Substitutions in a minibinder against a DUF4440 domain-containing protein

The target was a DUF4440 domain-containing protein, taken as this sequence: MIVEEIHKVLEAKADALRRRSAEDMATLLHPDFVYVNAGGIKLDKAAYIDVGCISGKLIFRRQEVSELEVRQFDHVAVATMLLNDQFFSQLEGREVSGTYRSLCVFSKKDGRWRWIAGQTMRAPLP

The starting design was a 65-residue minibinder: IDEDNFLIAELFSVAFTFKYRTEAGELTEEEKELYREYFRVLAKKLIARGDDDAYRAAAFLGKPN

Co-folded model of the target and the binder:
Amino acid sequence: MIVEEIHKVLEAKADALRRRSAEDMATLLHPDFVYVNAGGIKLDKAAYIDVGCISGKLIFRRQEVSELEVRQFDHVAVATMLLNDQFFSQLEGREVSGTYRSLCVFSKKDGRWRWIAGQTMRAPLP
Amino acid sequence: IDEDNFLIAELFSVAFTFKYRTEAGELTEEEKELYREYFRVLAKKLIARGDDDAYRAAAFLGKPN
């Protein structure tokens, strides 16, 4: 049950990125959201939405979740997963396909899970 | 509420980063010790607040192969 609930939030997140919906992304993120990207850069809620939905710095084509594991601690859920991403990178000027390890922390309020902290790392190279 | 969320998130971030950077060979022994020390500081804060379940889960996650 918790895994399915969190998976739905992650699917909504991936869908919001693909559609570049700043509005939908904002409903999924906690007001105090913090994120560390694969390059080690820390982003707050506004910056995350700008990068993924507004500015075109990253234009996501697909984000697939696999190996999802979730642990719940009262009103907090901690998820780890493997992400298979495809996006256009403005900085690199090209399409990027990558596999990443991701940690996502969710906080439940009023019956809803919102993403409050995230971190993504490149998967170990062969 | 917010402080609880961020303490747990930071603990798991440190554990997650340590595990995967260690497995990728990206950390020196000195850097590994800095991560371990920081994890202990955060864990003490969670234990003092009665959040043992979160601490144990983060410790398990952070174990390198």
């Amino acid at each position: 049950m918790i895994v399915e609930e969190i998976h739905k939030v992650l699917e909504a997140k991936a869908d919001a990125l693909r559609r570049r919906s700043a509005e939908d992304m904002a409903t999924l993120l906690h007001p105090d959201f913090v994120y560390v990207n694969a390059g080690g850069i820390k982003l707050d809620k506004a910056a995350y939405i700008d990068v993924g939905c507004i500015s075109g710095k990253l234009i996501f084509r697909r984000q697939e979740v696999s190996e999802l594991e979730v642990r719940q601690f009262d009103h907090v859920a901690v998820a780890t997963m493997l992400l298979n991403d495809q996006f256009f990178s403005q900085l690199e000027g090209r399409e990027v396909s990558g596999t990443y390890r991701s940690l996502c922390v969710f906080s439940k309020k009023d019956g809803r899970w919102r993403w409050i902290a995230g971190q993504t790392m490149r998967a170990p190279l062969p | 509420i917010d402080e609880d969320n961020f303490l747990i998130a930071e603990l798991f971030s440190v554990a997650f980063t340590f595990k995967y950077r260690t497995e990728a060979g990206e950390l020196t022994e000195e850097e590994k010790e800095l991560y371990r020390e920081y994890f202990r500081v955060l864990a003490k804060k969670l234990i003092a607040r009665g959040d043992d379940d979160a601490y144990r889960a983060a410790a398990f996650l952070g174990k390198p192969n």

Every structure and binding outcome described here was computed, and none was measured.

The first variant carried D51Y, in a binder loop where Asp51 made no lasting contact with the target. It was predicted to far outperform the starting design in binding. The new Tyr51 lightly brushed the target's Phe73, Asp74 and His75, and binder Phe16 gained a contact with target Thr80. An aromatic ring may suit this patch better than a short, charged side chain, although such light contacts explain the size of the gain only in part. D51Y was kept, and this variant became the reference, the best design so far, from which the next variants were made and against which they were compared.

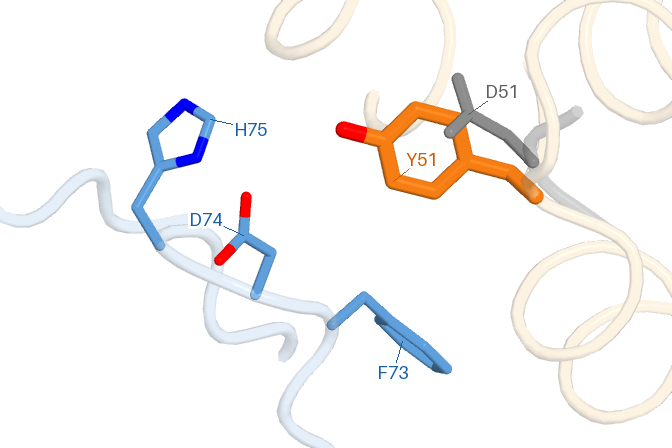
D51Y beside target Phe73, Asp74 and His75, with the old side chain in gray, the new one in orange and the target's residues in blue. In every panel, a dashed line is a polar contact in that particular model; some don't hold up in repeat predictions, and the text doesn't count them.

In the binder's first helix, I8M replaced an isoleucine that rested against target Val76. The substitution gave a predicted affinity that was severely compromised. The variant could not be placed reliably on the target, so its contacts are unknown. Possibly the compact, branched isoleucine fitted against the valine in a way that the longer, more flexible methionine could not.

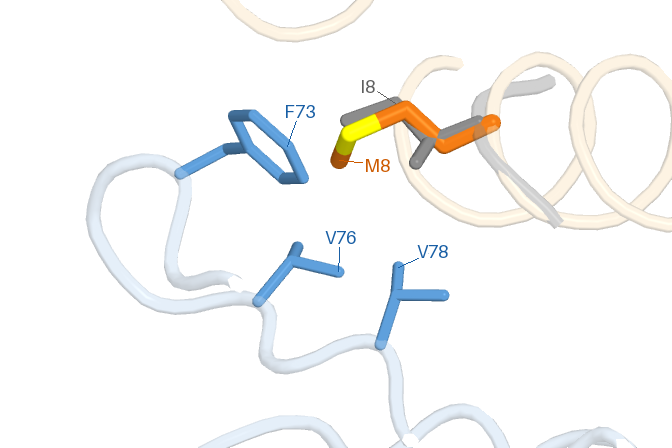
I8M laid onto the reference's pose, with target Phe73, Val76 and Val78.

L61K put a positive charge in the third helix, where Leu61 had lain against target Thr80. It was predicted to weaken binding greatly. Lys61 formed a salt bridge with target Glu69, and binder Ile1 settled against target His75, but binder Phe12 lost target Leu103 and binder Arg21 lost target Met121. An exposed salt bridge competes with water, and this one probably did not repay the loss of nonpolar contact.

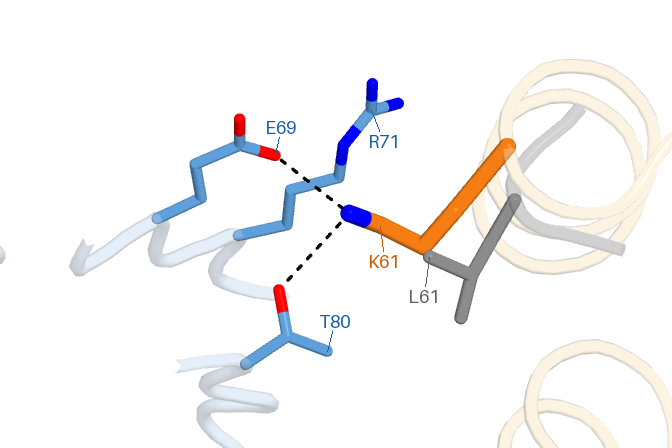
L61K with target Glu69, Arg71 and Thr80.

Also in the third helix, Asp53 leaned on target Phe73, and D53Y exchanged it for an aromatic residue. The computed change in binding was a large decrease. No dependable arrangement of the complex emerged, which left no contacts to explain the result. The added bulk or the missing negative charge could have been responsible.

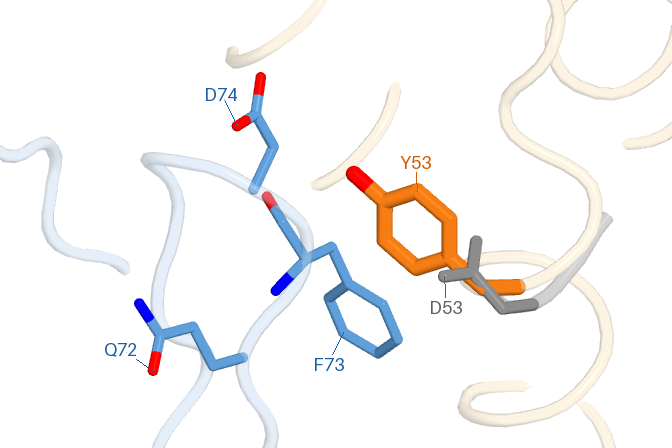
D53Y superimposed on the reference's pose, with target Gln72, Phe73 and Asp74.

I1D changed the binder's first residue, a loop isoleucine that only grazed target His75. With this substitution, the modelled complex seemed far more loosely bound. Asp1 grazed the same histidine, so the contacts did not account for the difference, and Ile1 was retained.

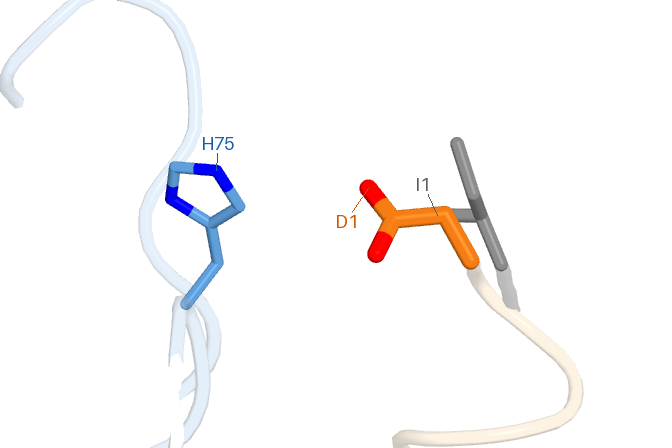
I1D next to target His75.

F16I altered the middle of the first helix, where the ring of Phe16 spread across target Thr80, Arg101, Ser102, Leu103, Gln119 and Met121. The binder was now expected to bind the target much less readily. Its position on the target became uncertain. Isoleucine is also hydrophobic, but it is shorter and branches close to the backbone, so it probably could not cover these strands as the flat ring had.

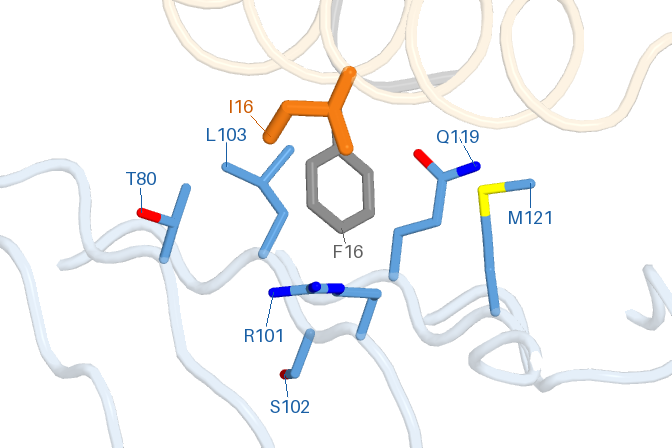
F16I laid onto the reference's pose, with target Thr80, Arg101, Ser102, Leu103, Gln119 and Met121.

One helical turn earlier, F12I made the same exchange at Phe12, which touched target Phe73, Val78 and Leu103. In the prediction, this variant fell far short of the reference in binding. It had no trustworthy bound arrangement. A plausible reading is that the phenyl ring spanned this hydrophobic group of target residues and that isoleucine lacked the necessary shape.

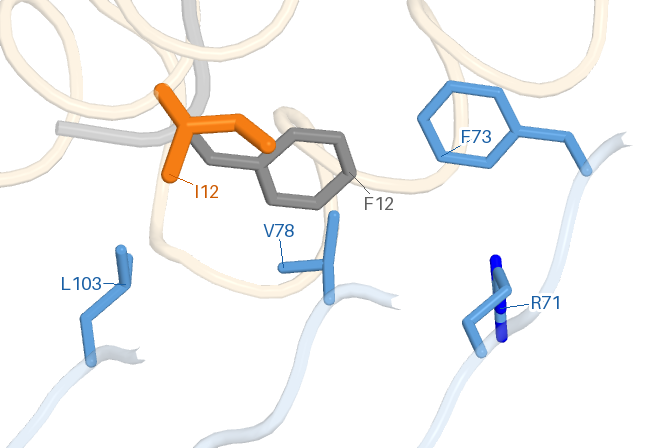
F12I among target Arg71, Phe73, Val78 and Leu103.

S13Y enlarged Ser13, a first-helix residue that formed a hydrogen bond with target Gln119. Once it was introduced, the predicted affinity dropped sharply. The model did not settle on a reliable placement for the binder. Tyrosine also has a hydroxyl, but carries it at the far end of a large ring, so it may have crowded the interface while failing to replace the serine's bond.

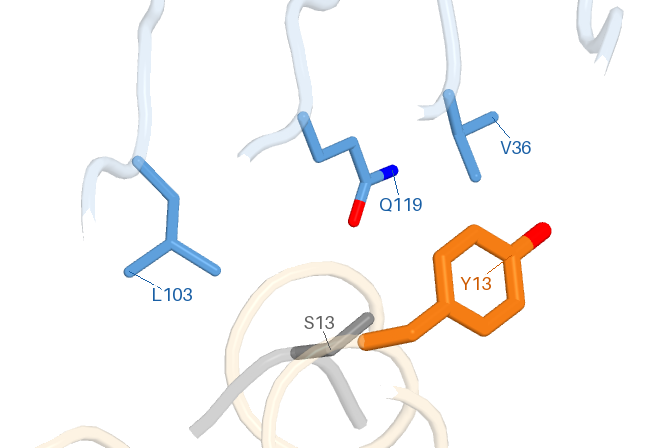
S13Y with target Val36, Leu103 and Gln119.

F60E replaced Phe60, a third-helix residue with no persistent target contact, with glutamate. It was predicted to improve binding. Glu60 made no persistent contact either, and binder Asn5 lost its hydrogen bond to target Ser107, so the contacts offered no explanation. A charged, helix-friendly residue may simply suit a position outside the interface better than a hydrophobic ring does. The substitution was carried forward, making D51Y/F60E the reference.

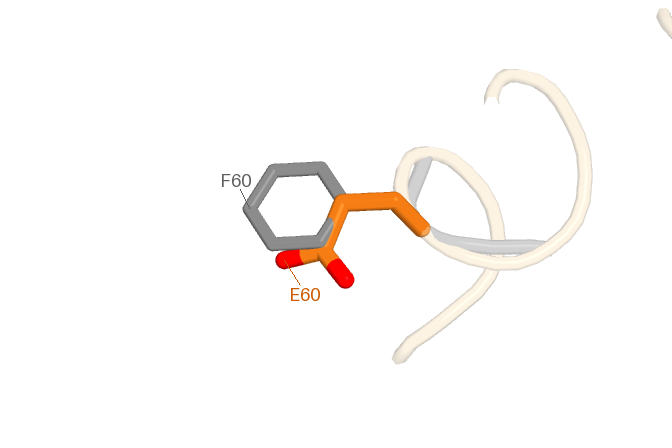
F60E, with no target residue near enough to be drawn.

F12M returned to Phe12, which in the new reference contacted target Arg71, Phe73, Val78 and Leu103. The computed effect on binding was a steep decrease. Met12 held on to Val78 alone. Together with F12I, this suggested that hydrophobic character was not enough here and that the breadth of the aromatic ring mattered.

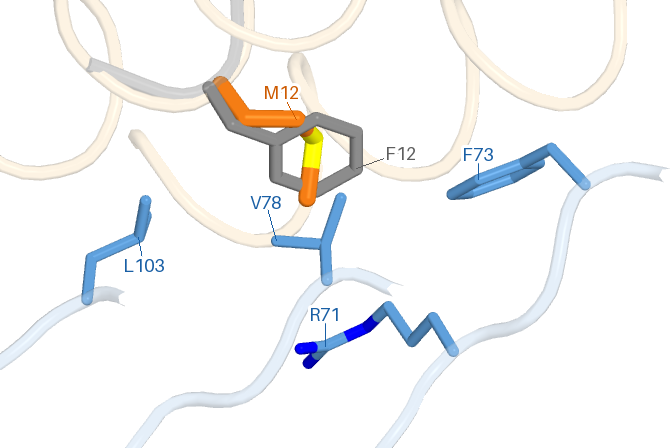
F12M among target Arg71, Phe73, Val78 and Leu103.

D53Y was then tried in the presence of Glu60, with binder Asp53 still resting on target Phe73 in the reference. The predicted complex seemed much more loosely bound. This time the contacts could be read: Tyr53 lay against Phe73, and binder Asn5 regained its hydrogen bond to target Ser107. Neither explained the loss, which may instead reflect a role for the aspartate's charge or small size.

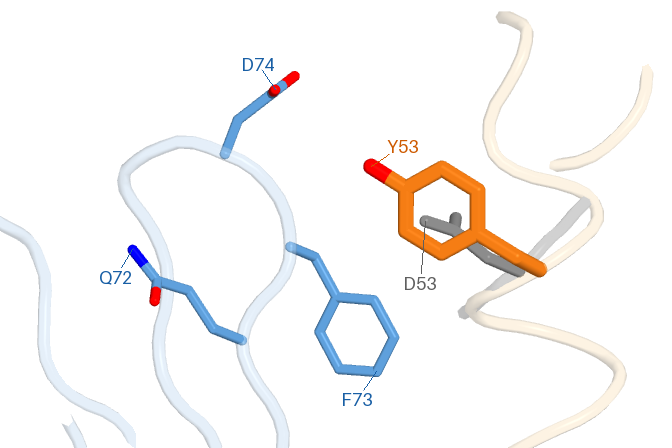
D53Y with target Gln72, Phe73 and Asp74.

At the neighboring position, A54L lengthened an alanine that also touched target Phe73. The resulting binder was predicted to engage the target far less readily. Leu54 kept that contact, but binder Asp53 came away from Phe73 and binder Asn5 from target Val76. The larger side chain probably acted as a wedge where a methyl group had allowed a close approach.

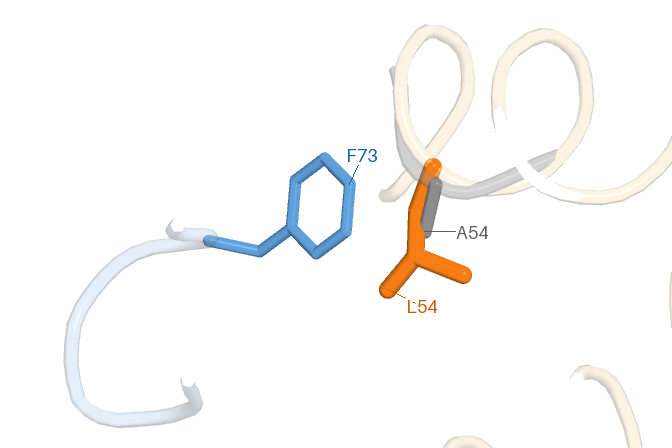
A54L against target Phe73.

S13L placed a nonpolar side chain where binder Ser13 hydrogen-bonded to target Gln119. The variant was predicted to underperform the reference in binding. Leu13 lay against target Leu103 and Gln119 without the hydrogen bond. Binder Phe16 traded target Thr80 for Gln119, and binder Tyr51 gained a hydrogen bond to target Asp74, while binder Ile1 left target Asp32 and binder Asn5 lost its bond to target His75. As with tyrosine, the likely lesson was that a small polar residue fitted this spot better than a bulky one.

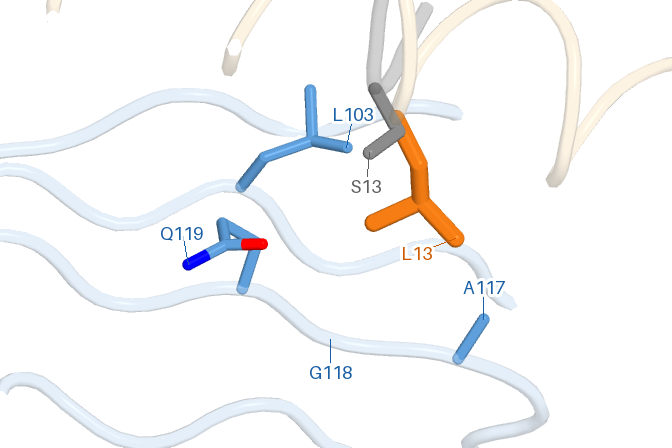
S13L with target Leu103, Ala117, Gly118 and Gln119.

Farther along the first helix, Y20D removed a ring that lay against target Arg101 and Met121. This gave a modelled affinity that was heavily compromised. Asp20 formed a salt bridge with Arg101 and still touched Met121, but binder Arg21 lost its contact with that methionine. As with L61K, a new charge pair appeared to be a poor exchange for a larger nonpolar surface.

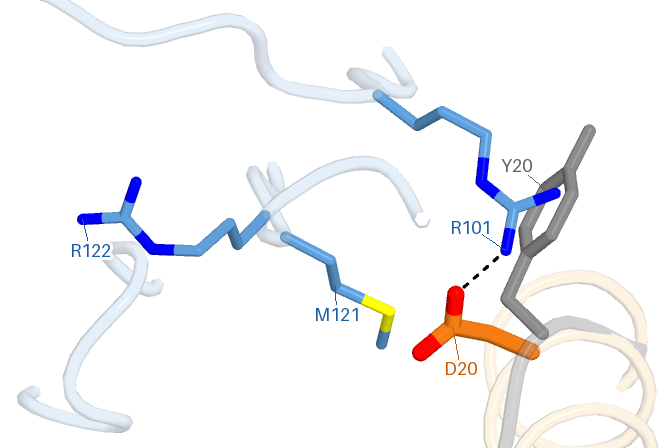
Y20D with target Arg101, Met121 and Arg122.

F16N substituted a small amide for Phe16, which in this reference covered target Thr80, Arg101, Ser102, Leu103 and Met121. It weakened predicted binding. Of those partners Asn16 kept only Leu103, and it formed a hydrogen bond with target Gln119. Binder Ser13 lost its own bond to Gln119, and binder Arg21 lost target Met121. The new polar contact may be why asparagine cost less than isoleucine had in the earlier reference, but neither seemed to replace the ring's coverage.

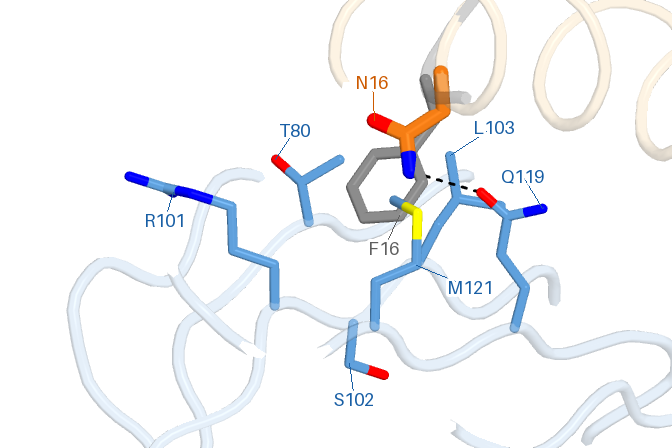
F16N with target Thr80, Arg101, Ser102, Leu103, Gln119 and Met121.

D53L swapped Asp53, still against target Phe73, for a nonpolar residue of similar shape. The predicted change in binding was a large decrease. Leu53 only skimmed Phe73, while binder Asn5 recovered its hydrogen bond to target Ser107. Since tyrosine and leucine both fared badly, the carboxylate itself may have mattered, perhaps by stabilizing the beginning of the third helix, a location where aspartate is often favorable.

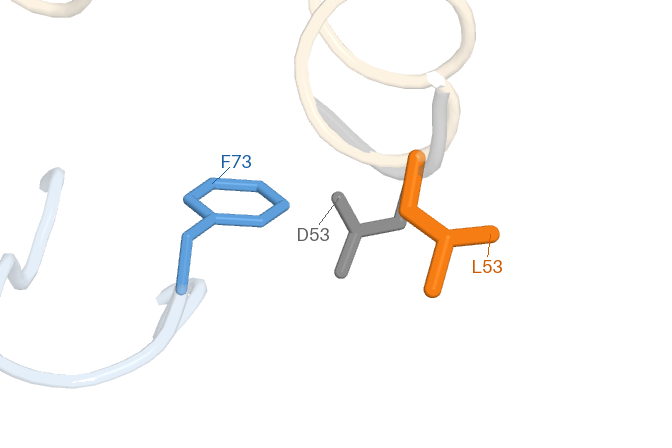
D53L beside target Phe73.

Near the beginning of the first helix, N5A shortened Asn5, which hydrogen-bonded to target His75 and touched target Val76 and Ile116. With this substitution, the modelled complex seemed more tightly bound. Ala5 kept the contacts with Val76 and Ile116. Binder Asp2 now lay against His75 and hydrogen-bonded to target Ser107, and binder Tyr51 rested on target Asp74, although binder Ile1 lost target Asp32. Alanine favors helices, and it probably satisfied the nonpolar neighbors while leaving room for Asp2 to take over the polar role. N5A joined D51Y/F60E in the reference.

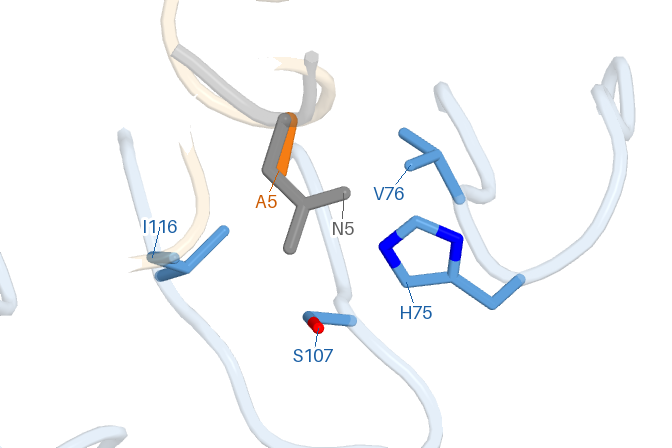
N5A with target His75, Val76, Ser107 and Ile116.

F6G removed the side chain of Phe6, which reached from the first helix to target Asp32 and Ile116. The binder was expected to bind the target about as readily as before. Gly6 made no stable target contact, which suggested that this ring contributed little, unlike those of Phe12 and Phe16. The substitution was not carried forward.

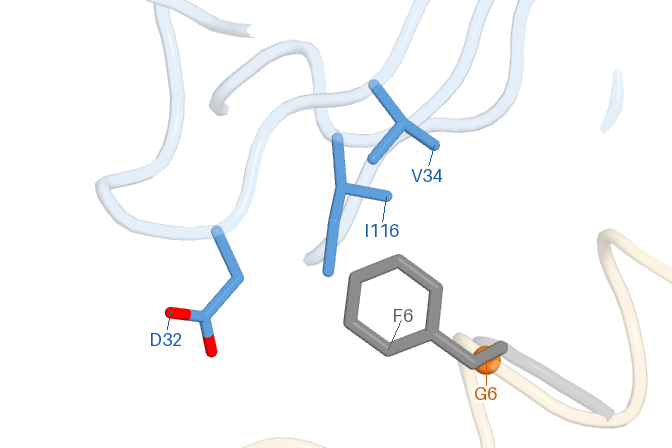
F6G with target Asp32, Val34 and Ile116.

The best design overall carried N5A/D51Y/F60E, had a confidently modelled interface and was predicted to bind far better than the starting design. Its sequence was: IDEDAFLIAELFSVAFTFKYRTEAGELTEEEKELYREYFRVLAKKLIARGYDDAYRAAAELGKPN

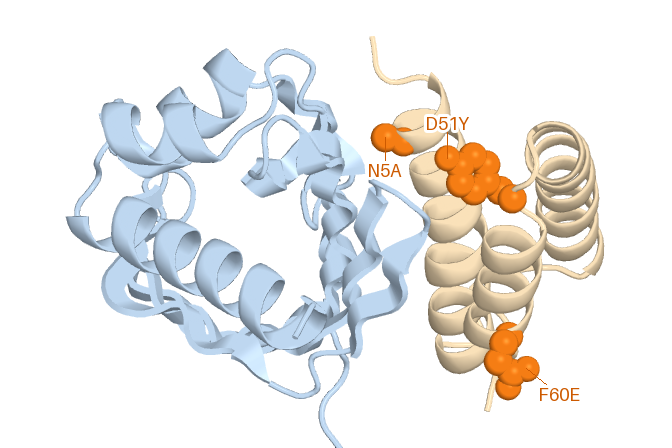
The whole final complex, with the target in pale blue, the binder in pale orange and the side chains that differ from the start as orange spheres.

The predictions favored a binder that laid aromatic rings from its first helix across the target's strands. Binder Phe12 covered target Arg71, Phe73, Val78 and Leu103, binder Phe16 spread over the area around target Leu103, Gln119 and Met121, and binder Tyr20 met target Arg101 and Met121. Around these rings, the preferred binder residues were isoleucine at position 8 against target Val76, a small hydrogen-bonding serine at position 13 facing target Gln119, and alanine at position 5, with nearby Asp2 bonding to target His75 and Ser107.

Around target Phe73, the predictions favored tyrosine at binder position 51, aspartate at 53 and a small alanine at 54, with leucine at 61 reaching target Thr80. They also preferred glutamate to phenylalanine at binder position 60 and isoleucine to aspartate at position 1, for reasons the contacts did not reveal, while the ring at position 6 appeared dispensable. They argued against giving up the rings at positions 12, 16 and 20, adding bulk at 13 or 54, making 53 hydrophobic, or trading nonpolar contact for a salt bridge at 20 or 61.